Side-chain substitutions in a minibinder for Cys-tRNA(Pro)/Cys-tRNA(Cys) deacylase

The starting design is a 64-residue minibinder that rests its first helix and first strand against Cys-tRNA(Pro)/Cys-tRNA(Cys) deacylase. All structures and binding outcomes here are computed, and none is measured.

Target sequence: MVKTNAMRMLDKAKIEYRTKEYEVDENDLSGSHAADMMGVDHGSVFKTLVLKGEKMGYLVCCIPVDAELDLKKTARAAGDKKVEMIHMKDLLAVTGYIRGGCSPIGMKKQFPTFVEESAVLYDEIAISAGLRGQQILISPQTLVTFIRGKFASLTFE

Starting binder: GEGARRRLLMKIIRRVPRLLHEADPSIRWRVIAAIVRGGRDYAIYEREDTGETVEIELTPEYLQ

Predicted structure:
Amino acid sequence: MVKTNAMRMLDKAKIEYRTKEYEVDENDLSGSHAADMMGVDHGSVFKTLVLKGEKMGYLVCCIPVDAELDLKKTARAAGDKKVEMIHMKDLLAVTGYIRGGCSPIGMKKQFPTFVEESAVLYDEIAISAGLRGQQILISPQTLVTFIRGKFASLTFE
Amino acid sequence: GEGARRRLLMKIIRRVPRLLHEADPSIRWRVIAAIVRGGRDYAIYEREDTGETVEIELTPEYLQ
């Protein structure tokens, strides 16, 4: 197994985490595919989305893979008037990660980061390790502390 | 099932801070944890301005 930069950052901080690998399907890079291949509750698998606010610049949201981001709730959580998804073509330049491998850990810069509050219902959640086919399983409280993020209501339901 | 239970708990988790805010509009609360104790569900909410926490039992009564 390849140890990613995100994993190395966690190791350096002495943070406990688990890893899972799954077979990448180049024709289906969705987090739902990852959750299916790992055989875990889809609600415990989180995708990382990058947005830009009118006032605050870039921000990061982690939500369940099957959930839909509510932009109004997200703007409110961020203290911004309006937020929007960045274009996928900008993901690498902004974060250092590619589609299907975007981790909230180890981005090129520290961005305000919000994790959908449903995460608190799980002992551990899965996030990208920063490489397609690799997931980090980690306590949501530990993750939020490490990335200096916050739990918030970000999704429709 | 477990999915239905989690959906119910999330509805309650989201309702409680609205009720607390209605009772005192100067304070906003954010959930930071959920725990099970003695077969009952609880959430821990953090006061955004002070960091003070409260533990609230999650019951369906909050949805009425």
């Amino acid at each position: 197994m390849v140890k990613t930069n995100a994993m190395r950052m966690l190791d350096k901080a002495k943070i406990e985490y688990r890893t899972k690998e799954y077979e990448v399907d180049e024709n289906d890079l969705s987090g739902s595919h990852a959750a299916d291949m790992m055989g875990v509750d889809h609600g415990s698998v989180f995708k990382t989305l990058v947005l830009k606010g009118e006032k605050m610049g870039y921000l990061v949201c982690c939500i369940p893979v099957d959930a839909e981001l509510d932009l109004k709730k997200t703007a409110r959580a961020a203290g911004d008037k309006k937020v929007e998804m960045i274009h996928m073509k900008d993901l690498l330049a902004v974060t250092g990660y590619i589609r299907g491998g975007c981790s909230p850990i180890g981005m090129k810069k520290q961005f305000p980061t919000f994790v959908e509050e449903s995460a608190v219902l799980y002992d551990e959640i899965a996030i990208s390790a920063g490489l397609r086919g690799q997931q980090i399983l980690i306590s949501p409280q530990t993750l939020v502390t490490f990335i200096r993020g916050k739990f918030a209501s970000l999704t429709f339901e | 099932g477990e999915g239905a239970r989690r959906r119910l708990l999330m509805k309650i988790i989201r309702r409680v801070p609205r009720l607390l805010h209605e009772a005192d509009p100067s304070i906003r609360w954010r959930v930071i944890a959920a725990i099970v104790r003695g077969g009952r569900d609880y959430a821990i909410y953090e006061r955004e301005d002070t960091g003070e926490t409260v533990e609230i039992e999650l019951t369906p009564e909050y949805l009425q």

From the binder's helix, Leu9, Met10 and Ile13 gather around target Leu121, while Arg6 forms a salt bridge with target Asp41 and Arg14 with target Glu116 and Glu117. On the binder's strand, Val31 and Ala34 touch target Val120, and Ile32 makes a backbone hydrogen bond to target Gln141. Each step alters the running best, initially this design, and is compared with it.

Consider p.Met10Phe + p.Arg30Ala + p.Val31Ile. Met10 touches target Glu117, Ser118 and Leu121, Arg30 lies near the like-charged target Lys150, and Val31 meets target Glu117 and Val120. Predicted affinity is lowered. Ile31 keeps its partners and Ala30 grazes target Phe151, but Phe10 retains only Ser118, and binder Ile32 loses its hydrogen bond. A rigid ring may fit less well than flexible methionine, though the substitutions share the result.

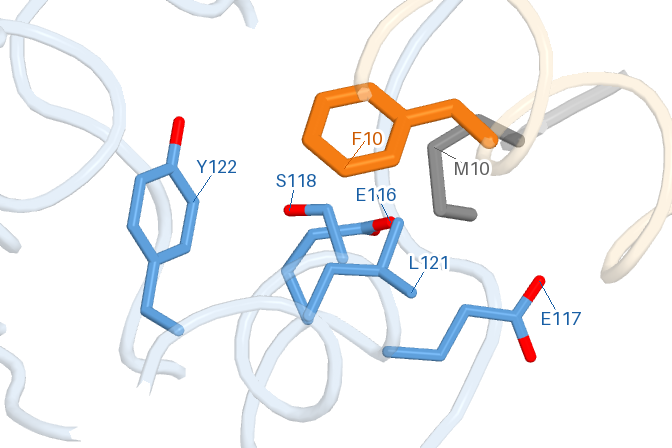
p.Met10Phe near target Glu117, Ser118 and Leu121, with the old side chain gray, the new one orange and target residues blue. Here and below, any dashes link polar atoms that lie close in one sampled model; only those that persist from model to model count as bonds in the text.

The mutant p.Leu9Val + p.Met10Asn changes two helix residues that touch target Leu121. It is classed as strongly affinity-reducing in the prediction. Both still reach Leu121, but Asn10 loses target Glu117 and Ser118. Shorter side chains, one of them polar, probably cover this hydrophobic spot poorly.

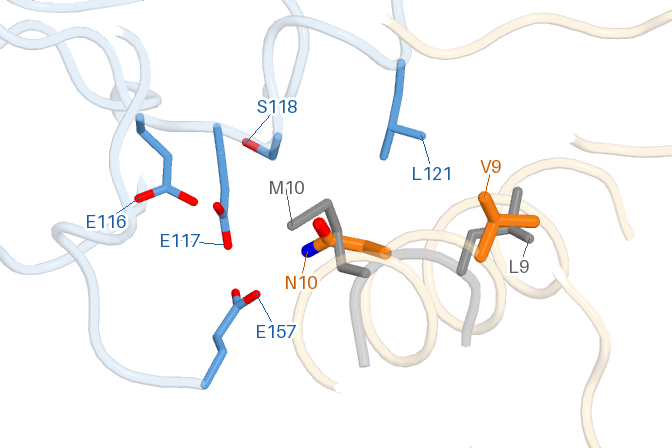
p.Leu9Val + p.Met10Asn near target Glu117, Ser118 and Leu121.

When p.Pro17Ala replaces a helix residue with no lasting target contact, the modelled complex is tighter. Ala17 makes no contact either, while binder Arg30 settles against target Lys150 and binder Arg14 loses a hydrogen bond to target Thr155. Removing proline plausibly steadies the helix. This becomes the running best.

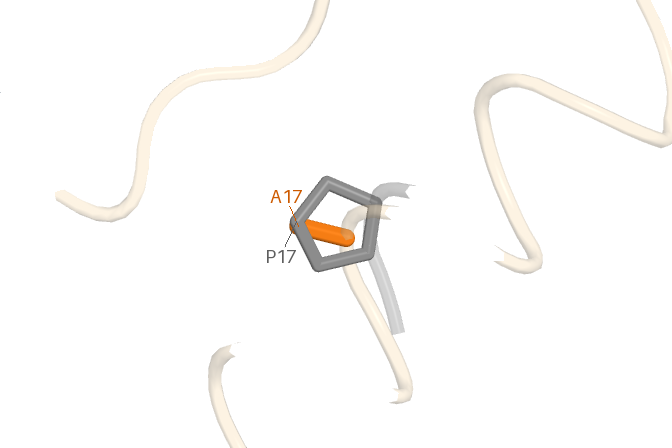
p.Pro17Ala, with no target residue close enough to draw.

Consider p.Leu8Glu + p.Leu20Met + p.Tyr45Phe, at helix and second-strand positions that do not engage the target. Predicted affinity is essentially unchanged. The new residues also stay clear, and binder Ile13 slips off target Leu121 at no evident cost. The running best stands.

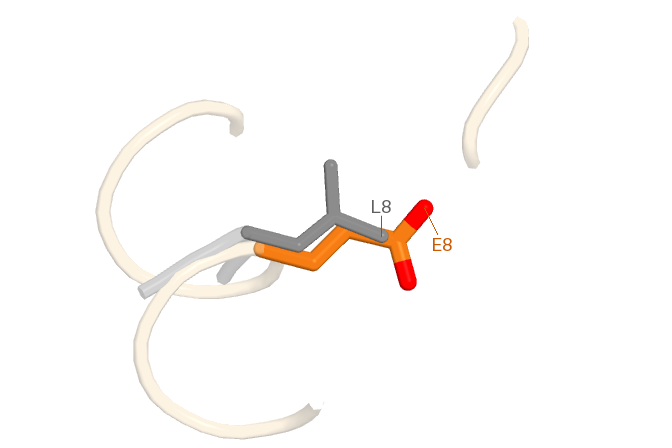
p.Leu8Glu, with no target residue in range.

The mutant p.Arg6Asp + p.Arg30His + p.Ala33Met alters Arg6, which pairs with target Asp41 and touches Leu121 and Tyr122; Arg30, against target Lys150 and Phe151; and Ala33, which grazes target Val120 and Gln141. Its computed classification is affinity-reducing. Met33 meets Gln141, His30 only brushes Phe151, and Asp6 puts a negative charge beside Asp41. That repulsion may outweigh a new salt bridge from binder Glu48 to Lys150.

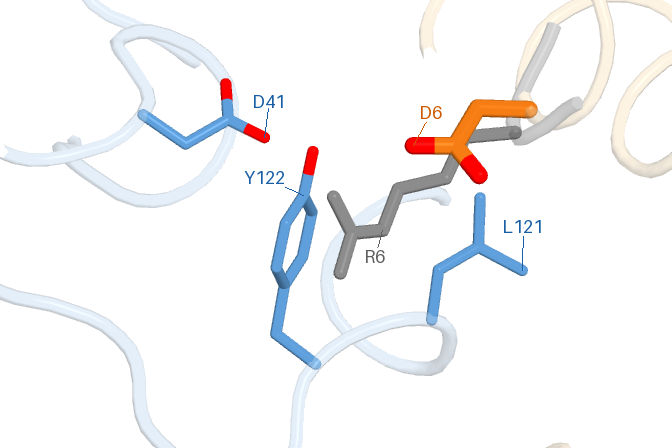
p.Arg6Asp near target Asp41, Leu121 and Tyr122.

When p.Leu8Arg + p.Ala17Arg + p.Val36Arg is introduced at positions without steady target contacts, the predicted complex is tighter. Only Arg17 reaches the target, forming a salt bridge with Glu117, while binder Arg14 loses its bridges to Glu116 and Glu117. The new pairing may explain the gain, although added positive charge near an acidic surface could also help. All three substitutions are carried forward.

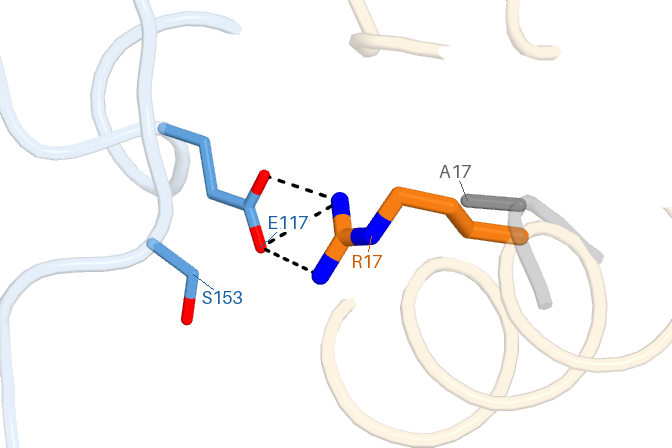
p.Ala17Arg near target Glu117 and Ser153.

Consider p.Arg6Tyr + p.Arg14Lys + p.Arg17Leu. Arg6 bridges to target Asp41 and hydrogen-bonds to the Leu121 backbone, Arg14 now leans on target Glu157, and Arg17 pairs with target Glu117. Computed affinity falls. Tyr6 keeps only its packing and Leu17 merely brushes Glu117. Lys14 takes up a bridge to Glu117 but sits near the positive target Lys73, and apparently cannot make up for the losses.

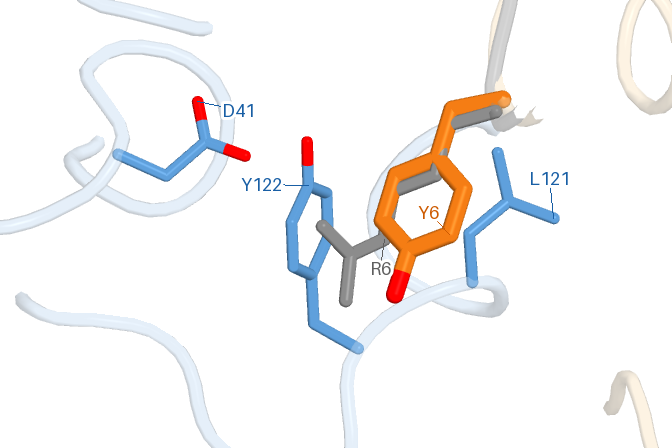
p.Arg6Tyr near target Asp41, Leu121 and Tyr122.

The mutant p.Arg17His changes only the residue paired with target Glu117. It is predicted to be affinity-reducing. His17 makes no steady contact, and binder Ile32 leaves target Phe151, although binder Arg14 regains target Glu116. Histidine, shorter and mostly uncharged, seems unable to stand in for arginine here.

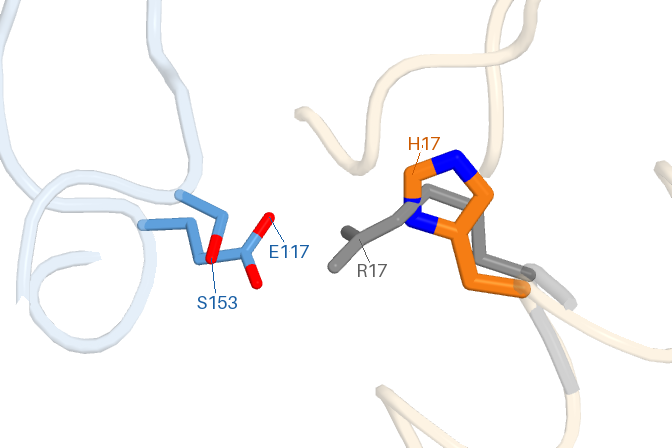
p.Arg17His near target Glu117 and Ser153.

When p.Tyr45Phe + p.Pro60Glu + p.Tyr62His alters strand and loop residues that do not touch the target, modelled binding is much the same. The replacements remain outside the interface, and a new contact between binder Ala34 and target Leu121 brings no clear benefit. None is kept.

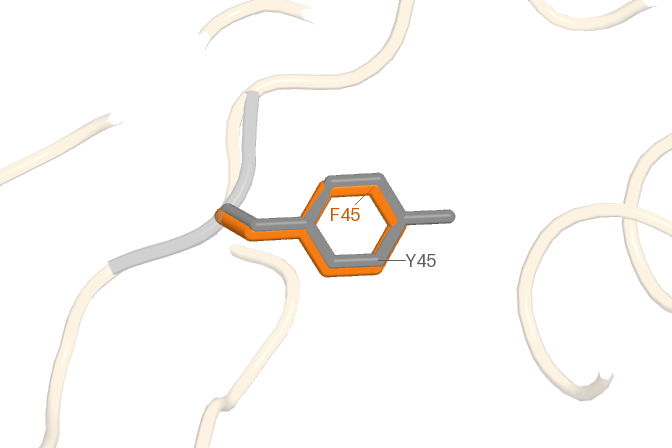
p.Tyr45Phe, with no target residue nearby.

Consider p.Tyr45Phe alone, again at a position off the interface. Predicted affinity is neither raised nor lowered appreciably. Phe45 makes no contact and binder Ala34 again reaches target Leu121, so the tyrosine hydroxyl appears unimportant for binding.

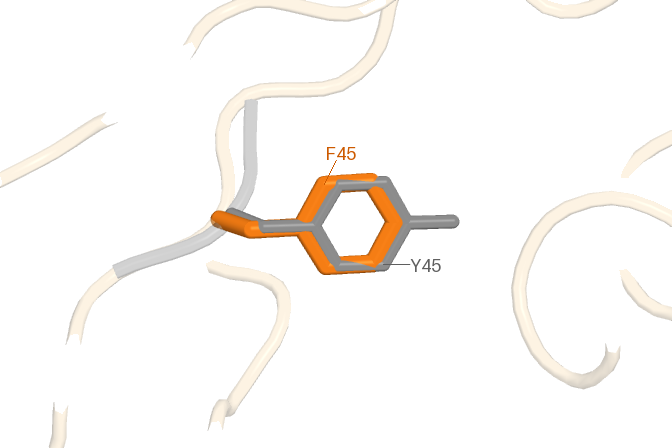
p.Tyr45Phe, shown without target residues because none is close.

The mutant p.Trp29Tyr replaces a first-strand residue with no steady target partner. Its computed class is affinity-neutral. Tyr29 finds no partner either, which probably explains why the smaller ring is tolerated. The running best is unchanged.

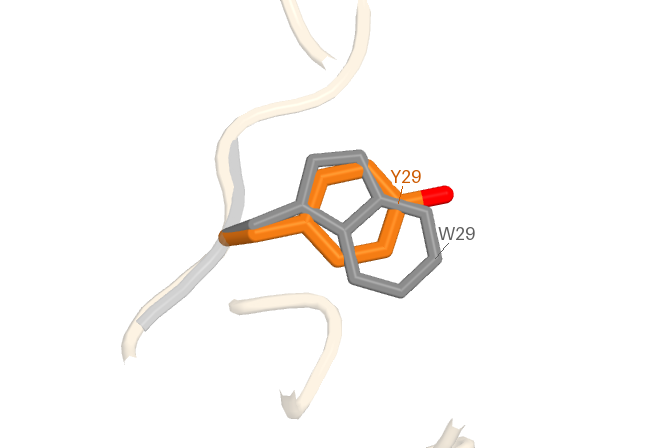
p.Trp29Tyr, with no target residue within drawing range.

When p.Arg18Asp + p.Ile56Arg is introduced at helix and third-strand positions lacking target contacts, the modelled complex is tighter. Neither new residue touches the target, but binder Arg14 recovers its salt bridges to Glu116 and Glu117 while binder Arg17 keeps its own. Asp18, a helical turn from Arg14, might help orient it, but the pair is not tested separately. Both join the running best.

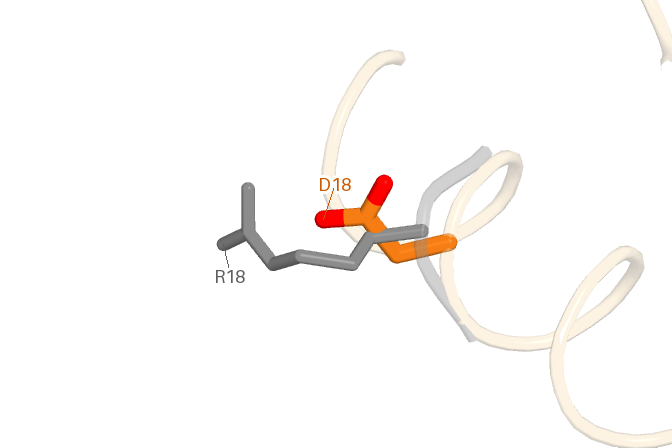
p.Arg18Asp, with no target residue close by.

Consider p.Ala34Leu, where alanine rests against target Val120. Predicted affinity stays about level. Leu34 meets target Leu121 instead, while binder Leu9 loses its contact with that residue and binder Arg6 its hydrogen bond. The extra bulk seems to trade one contact for another, and it is not kept.

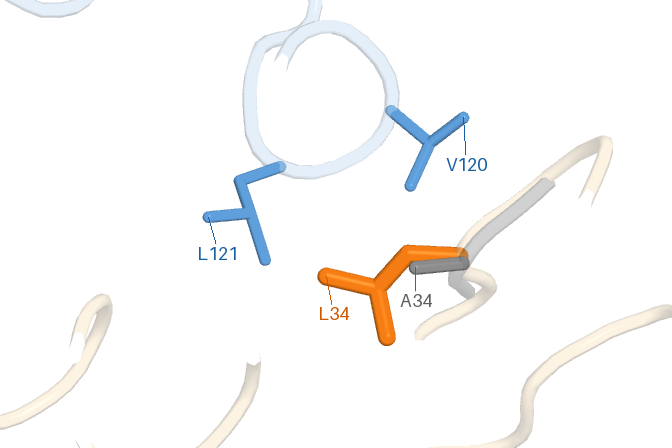
p.Ala34Leu near target Val120 and Leu121.

The mutant p.Arg6Met + p.Arg14Leu + p.Ala34Val changes the arginines paired with target Asp41, Glu116 and Glu117, and the alanine on target Val120. The prediction classes it as strongly affinity-reducing. Val34 keeps Val120 and Met6 still lies against target Leu121 and Tyr122, but Leu14 hardly reaches Glu117. Losing the polar bonds of both arginines is the likely cause.

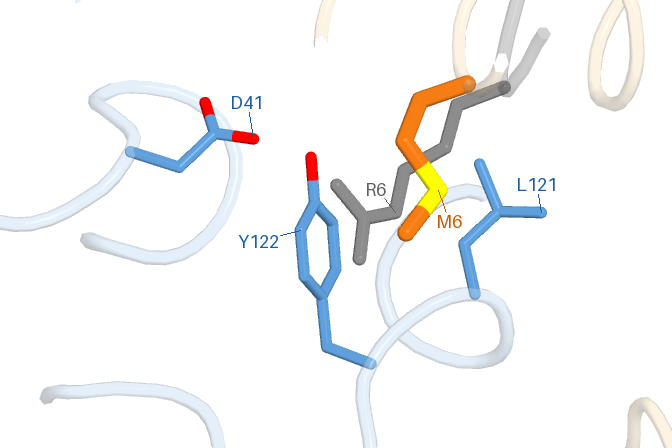
p.Arg6Met near target Asp41, Leu121 and Tyr122.

When p.Ala33Phe + p.Ala34Ser replaces strand alanines that respectively graze and rest on target Val120, the computed complex is weaker. Phe33 lies against target Gln141 and Ser34 stays on Val120. The contacts do not explain the drop, though a hydroxyl may be poorly suited to that hydrophobic neighbour.

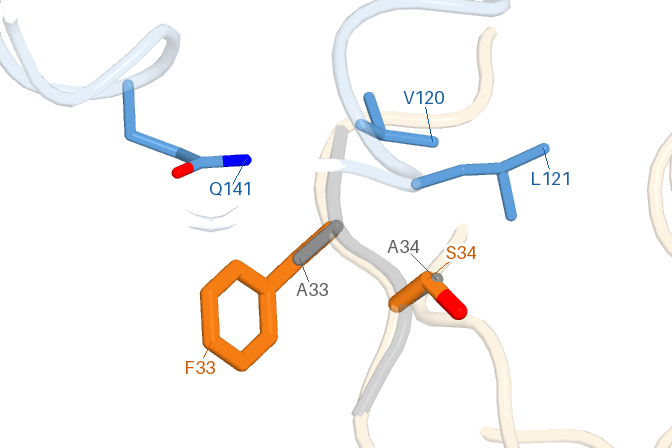
p.Ala33Phe + p.Ala34Ser near target Val120, Leu121 and Gln141.

Consider p.Gly1Ser + p.Arg17Ala + p.Arg56Glu, where only Arg17 has a target partner, Glu117. Predicted affinity is lowered. None of the new residues makes a steady contact, and binder Arg6 loses its hydrogen bond to target Leu121. The missing salt bridge probably matters, as with histidine, and the shift toward negative charge may contribute.

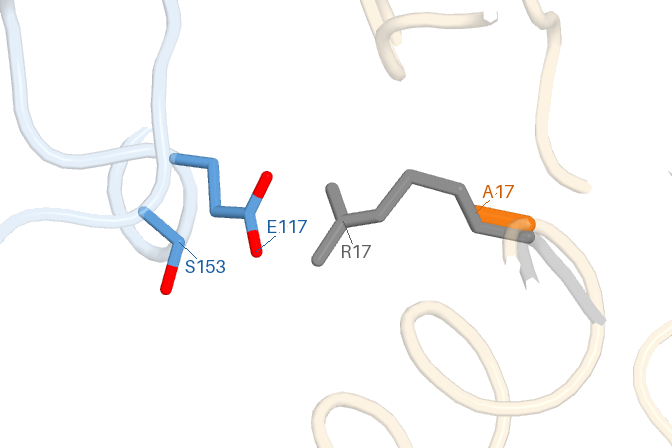
p.Arg17Ala near target Glu117 and Ser153.

The mutant p.Arg17Asp + p.Ala34Trp alters residues touching target Glu117 and Val120, respectively. It is modelled as strongly affinity-reducing. Asp17 has no partner, while Trp34 spans target Val120 and Leu121. The added packing seemingly cannot offset a charge reversal near the glutamate, and the large ring may itself crowd the site.

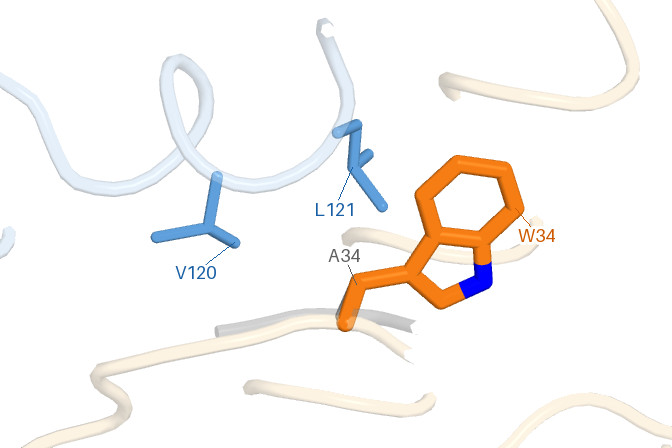
p.Ala34Trp near target Val120 and Leu121.

When p.Arg6Lys replaces the arginine that pairs with target Asp41 and engages Leu121 and Tyr122, predicted binding is little different. Lys6 loses the salt bridge but keeps the packing and the hydrogen bond to the Leu121 backbone. The bridge itself thus seems dispensable when a long, positive side chain remains. Arg6 stays.

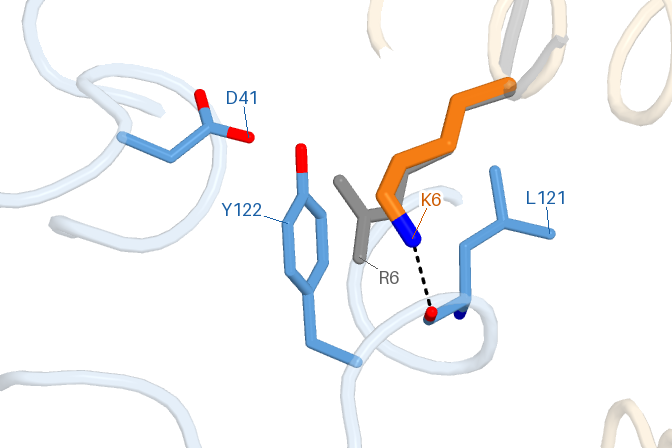
p.Arg6Lys near target Asp41, Leu121 and Tyr122.

The best design overall carries p.Leu8Arg + p.Pro17Arg + p.Arg18Asp + p.Val36Arg + p.Ile56Arg. It is predicted to bind far better than the start, with a confidently modelled interface.

Final binder: GEGARRRRLMKIIRRVRDLLHEADPSIRWRVIAAIRRGGRDYAIYEREDTGETVERELTPEYLQ

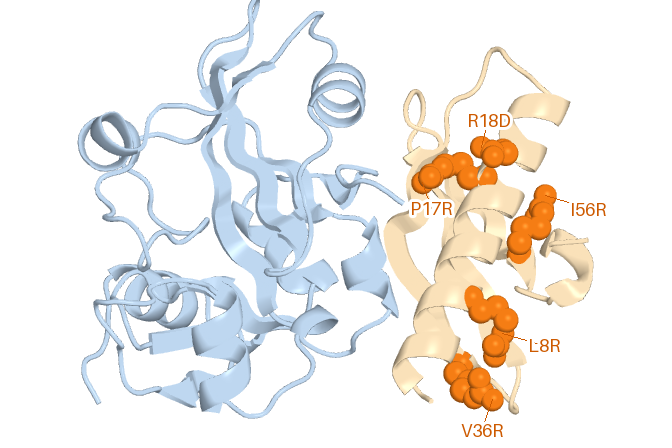
The whole final complex, with the target pale blue, the binder pale orange and side chains that differ from the start as orange spheres.

Against this target, the predictions favor hydrophobic packing flanked by positive charge. Binder Leu9 and Met10 cover target Leu121, and binder Val31 and Ala34 cover target Val120, with leucine tolerated at 34 but offering no gain. Binder Ile32 adds a backbone hydrogen bond to target Gln141 and contact with Phe151. Target Glu116 and Glu117 are best served by binder Arg14 and Arg17, with the case for 17 the most direct, while position 6 accepts arginine or lysine beside target Asp41, Leu121 and Tyr122.

The predictions disfavor neutral or acidic residues at binder positions 6 and 17, and proline at 17. They also advise against designs with leucine at 14, shortened side chains at 9 and 10, phenylalanine at 10 or bulk at 33, although each of these appears only alongside other substitutions.